Engineer: The target is an MmcQ/YjbR family DNA-binding protein: MVTFDEFRAMALTLPEAAQEPTWGIETLRVRGKVFAMGSPDGDSVTVKASREDQAELIAAEPEVFSFARYVGRHGWVSVRLDLVDPEELQDLVTEAWRRTAPKRLVGELDARNSAQHPSKGPTRTPEGHARFM

The starting binder is: GIEQVVEESKQALKRMVPDPNLSPEDLELEAIVENPEPDYTIYFLKFRDKKSGWRRFVMYVGAPDGPEIAPLGSESPNAQ

Here is the predicted structure of the unmutated complex.
């Protein structure tokens, strides 16, 4: 379960993400381009995705994810805030941002994540321990 | 173009808003925001009704096989 304020806070942690009240809907943008939107008093938010990811999400959890109204034919997914796992929503919002943001900003997020989680997976070292940053 | 997006949005508001006094020719475009994608564009439009002072909000999703137009709400002249 996620509130709209929590959804907005998730998005605003991303580099240069901004919230803009766009007449009748709240939009989350990076460099002026929308990657997520919703109404503060609505049950769902709409998140940019690929058509492939949209189909996979809906097939896996059809009570949580659905074809977005008006923009669904373009890969956007509607997400039930009251039913979604918060970590799953955070991942979706981050990916929406990643699909929208310039490469430089995506690299900035990747650098931030590496600094917080320097052991983010095995490298090809003999011991298989986490690679130093 | 933008002129067609605006005109189609006004006609859609006439169909979608239950106000018998709403007329497309009384709607003035006050603001428009474009969100282009490779094969579609999302427009967010704000109109002011010059007779009533109401503001009407639209999302217009333009694509080659036809638009989808969503009402996003309205705001009275005295709203904050």

Analyst: Every structure and outcome here is a computer prediction, with nothing measured in a lab.

Engineer: Step 1 mutates the binder from I to Y at position 42 and P to L at position 71. I42 rests against target W76, and P71 grazes target Y70. What happens?

Analyst: Predicted affinity decreases sharply, so the parent sequence stays. No reliable complex emerges. Tyrosine may be too bulky beside target W76, though losing the proline could also matter.

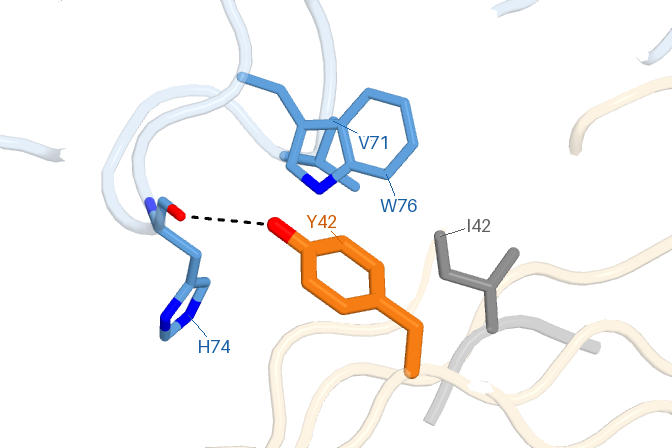
I to Y at position 42 is shown near target V71, H74 and W76, with the old side chain gray, the new one orange and target residues blue. Dashes in these pictures mark polar contacts in a single prediction; the discussion ignores those that don't recur across predictions.

Engineer: Step 2 makes P to D at position 20, F to Y at 57, A to D at 63 and E to D at 68. P20 has no stable partner. On the target, F57 meets W23, A63 skims R73 and H74, and E68 lies against Y70 and salt-bridges R73.

Analyst: The set is computed to be very unfavorable and is dropped. With the binder's placement uncertain, no single mutation can be blamed.

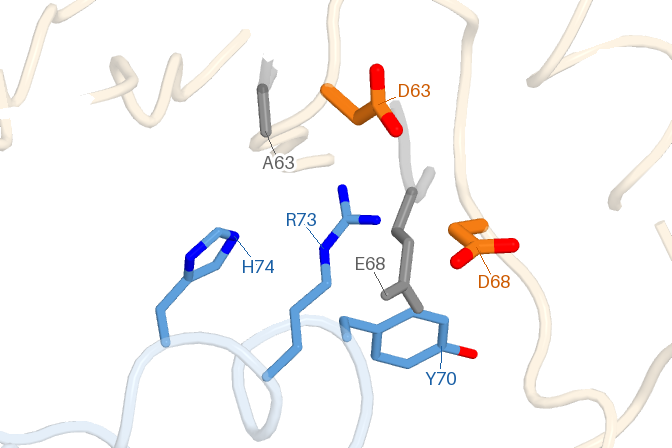
E to D at position 68 and A to D at 63 are overlaid on the parent's pose, near target Y70, R73 and H74.

Engineer: Step 3 tries V to E at position 33, E to N at 37, E to R at 68 and A to T at 70. V33 contacts target W23, E37 and E68 pair with target K48 and R73, and A70 meets target Y70.

Analyst: Predicted affinity is about level, and the parent sequence stays. In a shifted pose, E33 salt-bridges target R29 and N37 hydrogen-bonds to target K48, while R68 and T70 only brush target R73. Gains and losses may cancel.

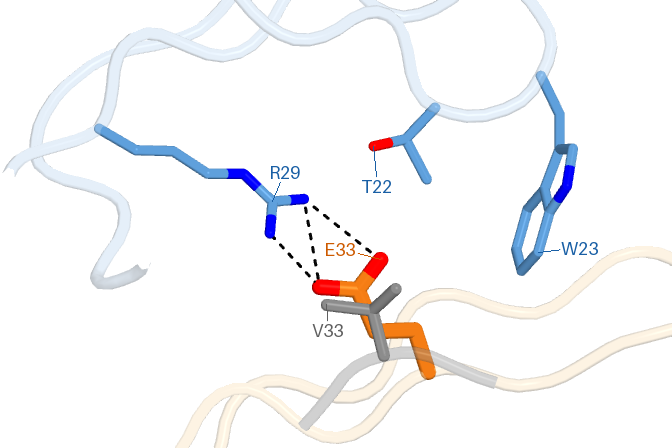
V to E at position 33 appears with target T22, W23 and R29.

Engineer: Step 4 pairs F to L at position 44 with I to K at 69. F44 nestles among target T22, W23, I25, T27, V34 and M37, while I69 grazes target Y70.

Analyst: This is predicted to weaken binding greatly, and neither is kept. No dependable pose results. Leucine plausibly underfills that largely nonpolar patch, but the lysine may contribute too.

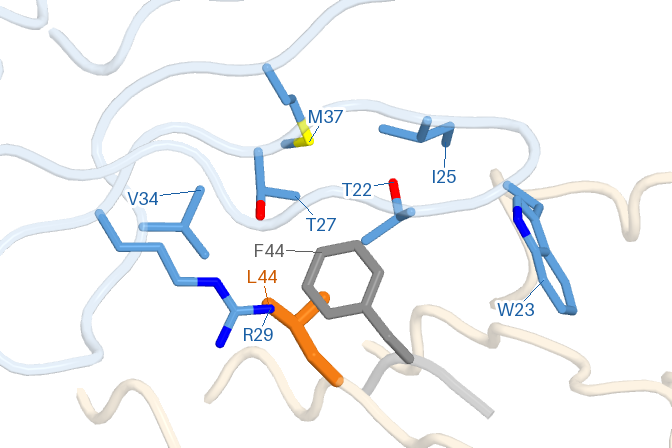
F to L at position 44 is drawn with target residues including W23, I25, V34 and M37.

Engineer: What about step 5, N to G at position 35 and F to W at 57? N35 hydrogen-bonds to the backbone of target V34, and F57 leans on target W23.

Analyst: The variant is predicted to bind far worse and is discarded. Its contacts are uncertain. Glycine may loosen the binder's first strand, or tryptophan may crowd target W23.

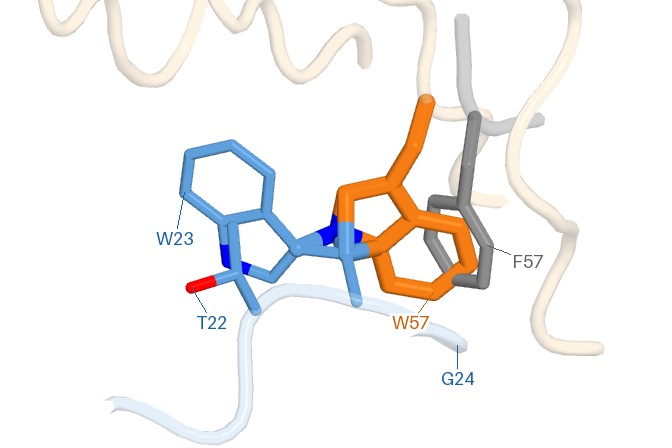
F to W at position 57 appears beside target T22, W23 and G24.

Engineer: Step 6 makes E to Q at position 37, K to F at 46, A to Y at 63 and D to Y at 65. On the target, E37 salt-bridges K48, K46 lies along W23, A63 skims R73 and H74, and D65 salt-bridges R73.

Analyst: It underperforms badly in silico and is set aside. There is no trustworthy pose, but removing acidic partners for the target's basic residues could be costly.

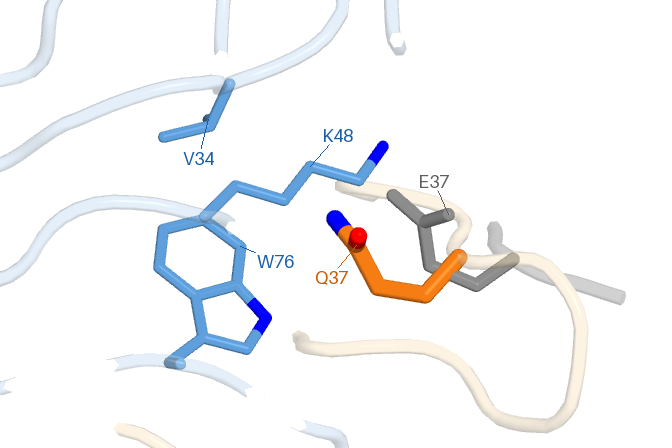
E to Q at position 37 is overlaid on the parent's pose, near target V34, K48 and W76.

Engineer: Step 7 brings A to I at position 31, F to Y at 44, V to L at 61 and L to N at 72. A31 touches target W23, F44 fills the nonpolar patch, V61 meets target Y70 and V71, and L72 covers target G24 and I25.

Analyst: Predicted affinity decreases steeply, so none carries forward. The complex is unresolved. Burying a hydroxyl at binder position 44 is one possible cost among several.

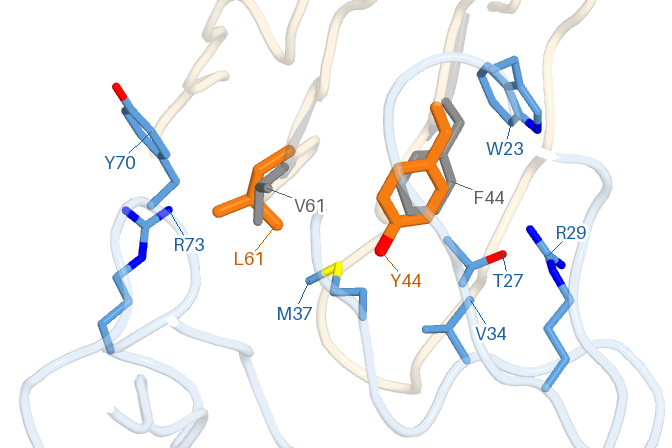
F to Y at position 44 and V to L at 61 appear with target residues including W23, M37 and Y70.

Engineer: Step 8 tries I to M at position 32, K to W at 46, F to S at 57 and V to T at 61. K46 and F57 contact target W23, which I32 only grazes, and V61 meets target Y70 and V71.

Analyst: This is computed to be unfavorable, and the parent sequence stands. The pose moves, with W46 against target T22, W23 and T27, but S57 and T61 make only glancing contact and M32 nothing lasting. Binder A31 and V33 lose target W23, so the new ring may not repay the lost packing.

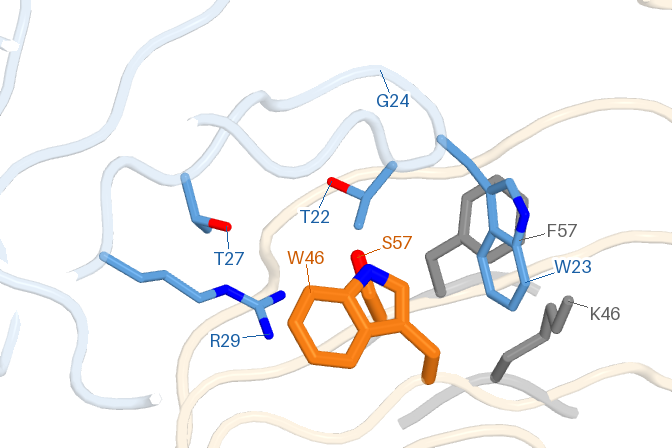
K to W at position 46 and F to S at 57 are shown with target T22, W23, G24, T27 and R29.

Engineer: Step 9 is K to L at position 46, beside target W23, and V to Q at 61, against target Y70 and V71. How does it fare?

Analyst: The pair is predicted to weaken binding severely and is dropped. No clear placement emerges. Glutamine may be too long and polar for the valine's site, though its effect isn't isolated.

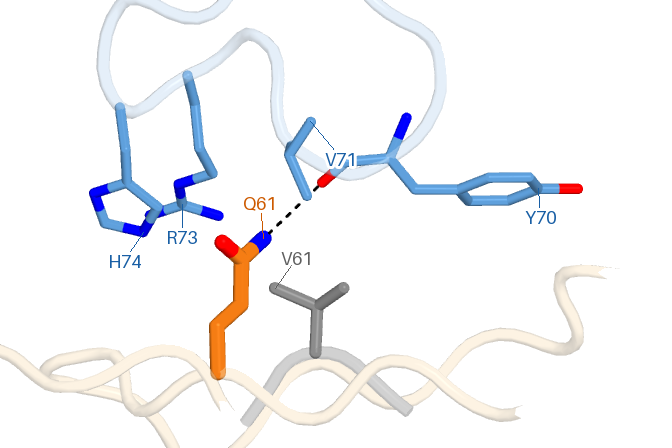
V to Q at position 61 appears among target Y70, V71, R73 and H74.

Engineer: Step 10 combines E to D at position 37, I to Y at 42, L to E at 45 and I to K at 69. E37 pairs with target K48, I42 contacts target W76, and L45 and I69 brush target W23 and Y70, respectively.

Analyst: It is predicted to bind much worse and isn't kept. The pose is unreliable. Tyrosine at 42 is again a suspect, and new charges on the binder's strands might disturb its fold.

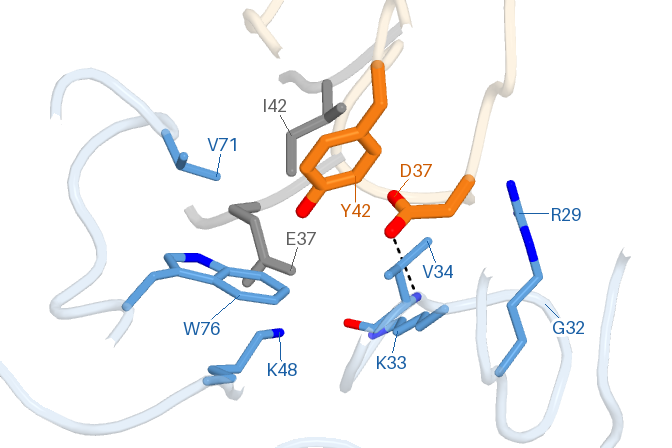
I to Y at position 42 and E to D at 37 are drawn with target residues including V34, K48 and W76.

Engineer: Step 11 changes A to M at position 31 and F to R at 57. Both original residues sit against target W23.

Analyst: The pair is computed to be strongly unfavorable and is discarded. M31 only grazes target E20 and R29, while R57 hydrogen-bonds to the backbone of target P21. Binder V33 and F44 also lose target W23, suggesting that the nonpolar cluster around that ring comes apart.

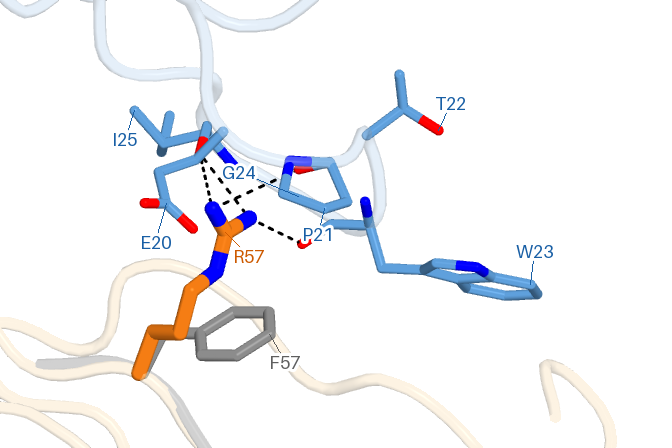
F to R at position 57 is shown near target P21 and W23, with the old binder laid onto the new pose.

Engineer: Step 12 makes V to W at position 33, Y to Q at 40, F to Y at 57 and L to V at 72. On the target, V33 and F57 contact W23, Y40 touches H74 and hydrogen-bonds to W76, and L72 covers G24 and I25.

Analyst: Predicted affinity decreases greatly, leaving the parent sequence in place. Without a credible pose, contacts can't explain why.

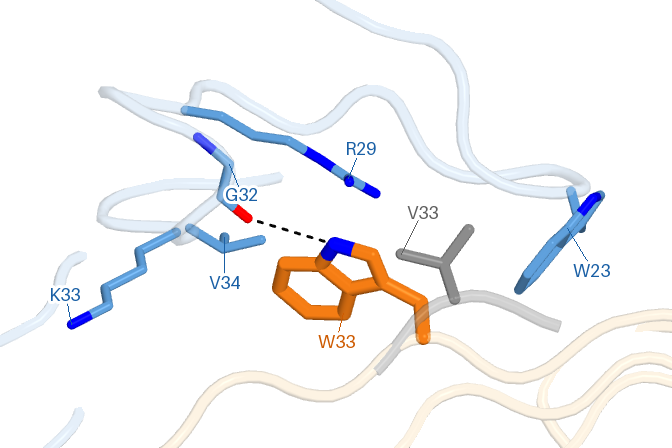
V to W at position 33 appears with target residues including W23, R29 and V34.

Engineer: Step 13 tries A to G at position 31, next to target W23, and E to F at 68, which touches target Y70 and salt-bridges target R73.

Analyst: It underperforms in silico and is dropped. F68 keeps target Y70 but loses R73, G31 hardly reaches target W23, and binder N35 loses its hydrogen bond to target V34. Either mutation could be responsible.

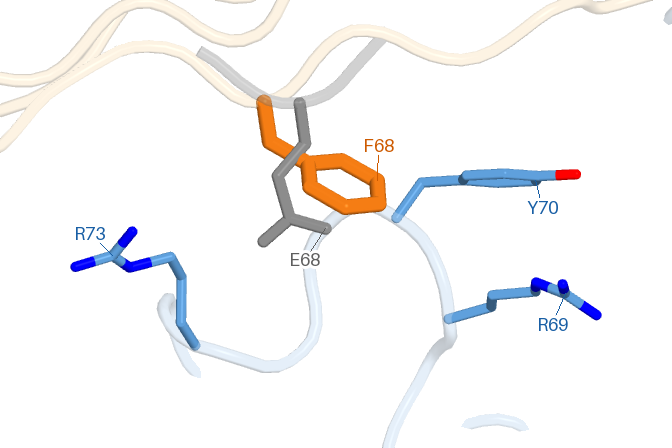
E to F at position 68 is drawn beside target R69, Y70 and R73.

Engineer: Step 14 brings I to L at position 42, A to S at 63, E to L at 68 and S to P at 76. On the target, I42 contacts W76, A63 skims R73 and H74, and E68 engages Y70 and R73. Binder S76 has no stable partner.

Analyst: Predicted affinity increases, and this becomes the parent sequence. S63 hydrogen-bonds to target R73 and H74, L68 lies against target Y70 and R73, and L42 keeps target W76. P76 still lacks a partner. The new hydrogen bonds and leucine packing may outweigh the lost salt bridge, though no mutation can take sole credit.

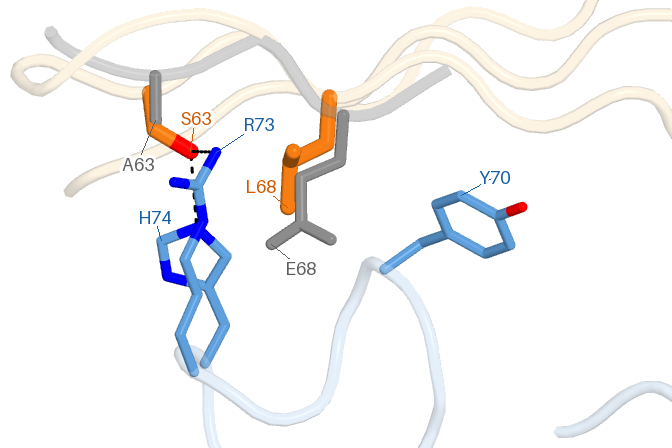
E to L at position 68 and A to S at 63 appear with target Y70, R73 and H74.

Engineer: Step 15 makes F to Q at position 57, P to Y at 67, A to Y at 70 and L to H at 72. F57 now contacts target T22, W23 and G24, P67 grazes target R73, A70 meets target Y70, and L72 touches target I25.

Analyst: This is predicted to bind far worse, so the parent sequence stays. In a shifted pose, the binder's new Y70 meets the target's Y70 and H72 reaches target I25 and M37, but Q57 and Y67 make little or no contact. Binder A31 and F44 lose target W23, which probably matters.

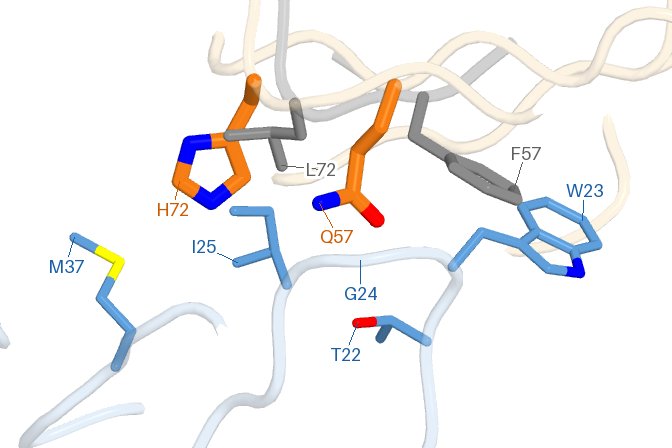
L to H at position 72 and F to Q at 57 are shown with target T22, W23, G24, I25 and M37.

Engineer: Step 16 is L to M at position 45, which brushes target W23, and L to V at 72, which rests on target I25.

Analyst: The pair is computed to be unfavorable and isn't kept. Both retain their contacts, but binder N35 and P36 lose packing against target K33, while F44 gains target T22 and I25. These mixed changes offer no clear explanation.

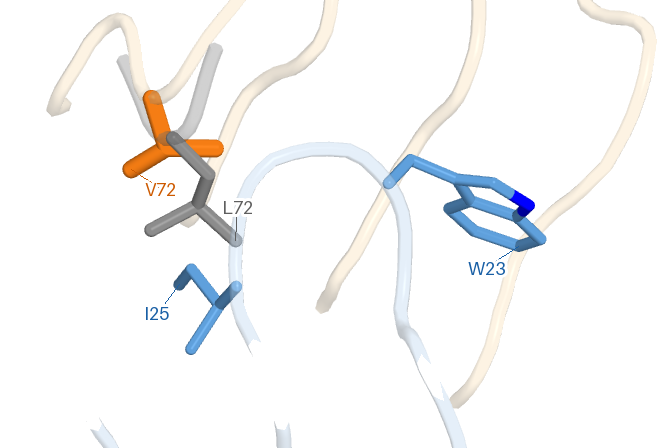
L to V at position 72 appears beside target W23 and I25.

Engineer: Step 17 pairs V to D at position 33 with K to R at 51. V33 contacts target W23, while K51 sits in a loop without a lasting target contact.

Analyst: This is predicted to strengthen binding and becomes the parent sequence. D33 still touches target W23 and adds a salt bridge to target R29, while R51 has no stable partner. Binder F44 regains target T22 and I25. The charge pair, also seen with glutamate in step 3, is the likelier cause, though it isn't isolated.

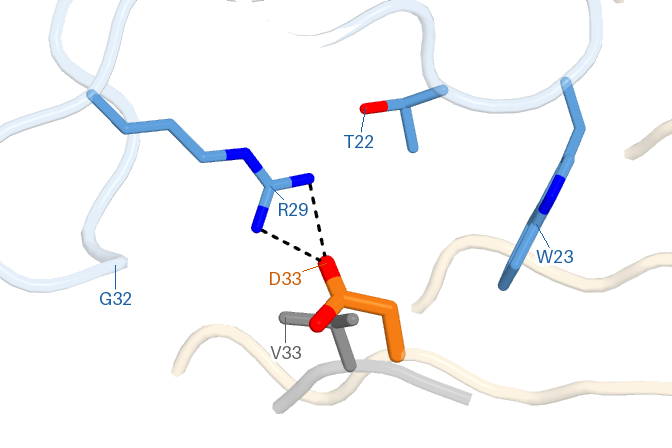
V to D at position 33 is drawn with target T22, W23, R29 and G32.

Engineer: Step 18 tries D to N at position 39 and L to K at 45. They lightly touch target H74 and W23, respectively.

Analyst: Predicted affinity decreases sharply, and both are dropped. No reliable complex forms, and such faint contacts don't explain it. As in step 10, a charge at position 45 might unsettle the binder's fold.

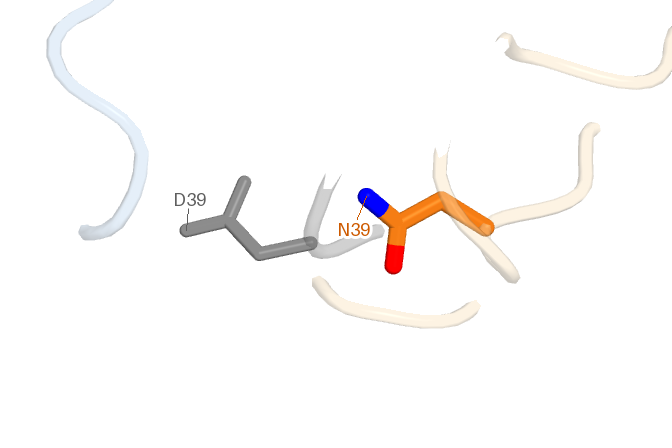
D to N at position 39 is overlaid on the parent's pose, with no target residue close enough to draw.

Engineer: Step 19 makes I to L at position 32, Y to N at 40, K to M at 46 and P to L at 71. On the target, Y40 touches H74 and hydrogen-bonds to W76, K46 contacts W23, I32 grazes W23, and P71 grazes Y70.

Analyst: It underperforms in silico and is set aside. N40 hydrogen-bonds to target H74 but loses W76. L32 and M46 keep similar contacts, and L71 has no stable one. Binder F44 also loses target T22 and I25, so thinner contact at both sites may be the cost.

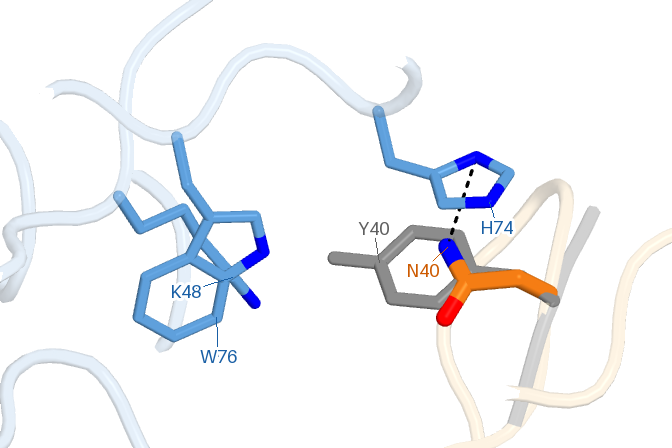
Y to N at position 40 appears with target K48, H74 and W76.

Engineer: Which design is best overall?

Analyst: The one from step 17, which is predicted to bind far better than the start. It carries V to D at position 33, I to L at 42, K to R at 51, A to S at 63, E to L at 68 and S to P at 76.

Its sequence is: GIEQVVEESKQALKRMVPDPNLSPEDLELEAIDENPEPDYTLYFLKFRDKRSGWRRFVMYVGSPDGPLIAPLGSEPPNAQ

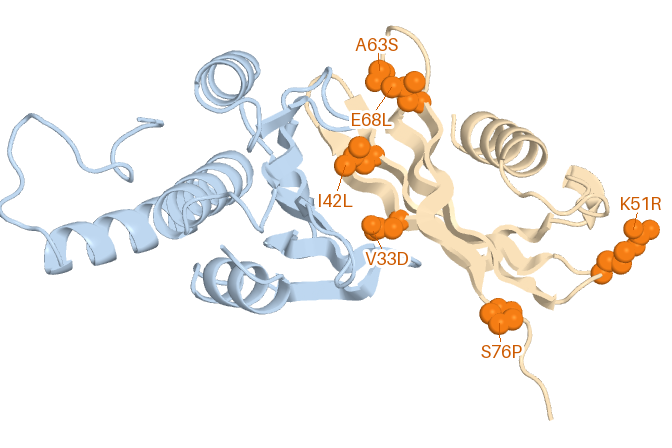
The whole final complex is shown with the target pale blue, the binder pale orange and side chains that differ from the start as orange spheres.

Engineer: What does this target want from a binder?

Analyst: The predictions favor a sheet with a nonpolar center. Binder F44 spans target T22, W23, I25, V34 and M37, while small A31, long K46 and aromatic F57 surround target W23. Aliphatic side chains extend that surface: L42 against target W76, M59 against target M37, V61 and L68 against target Y70, and L72 against target I25.

Around it, they favor matched polar groups. Acidic D33 and E37 face target R29 and K48, N35 hydrogen-bonds to the target backbone at G32 and V34, Y40 to target W76, and small S63 to target R73 and H74.

They disfavor variants that replace F44 or F57, strip packing from target W23, or put tyrosine at binder position 42, a polar residue at 61, or charge at 45 or 69. Since every mutation comes with others, these preferences remain inferences.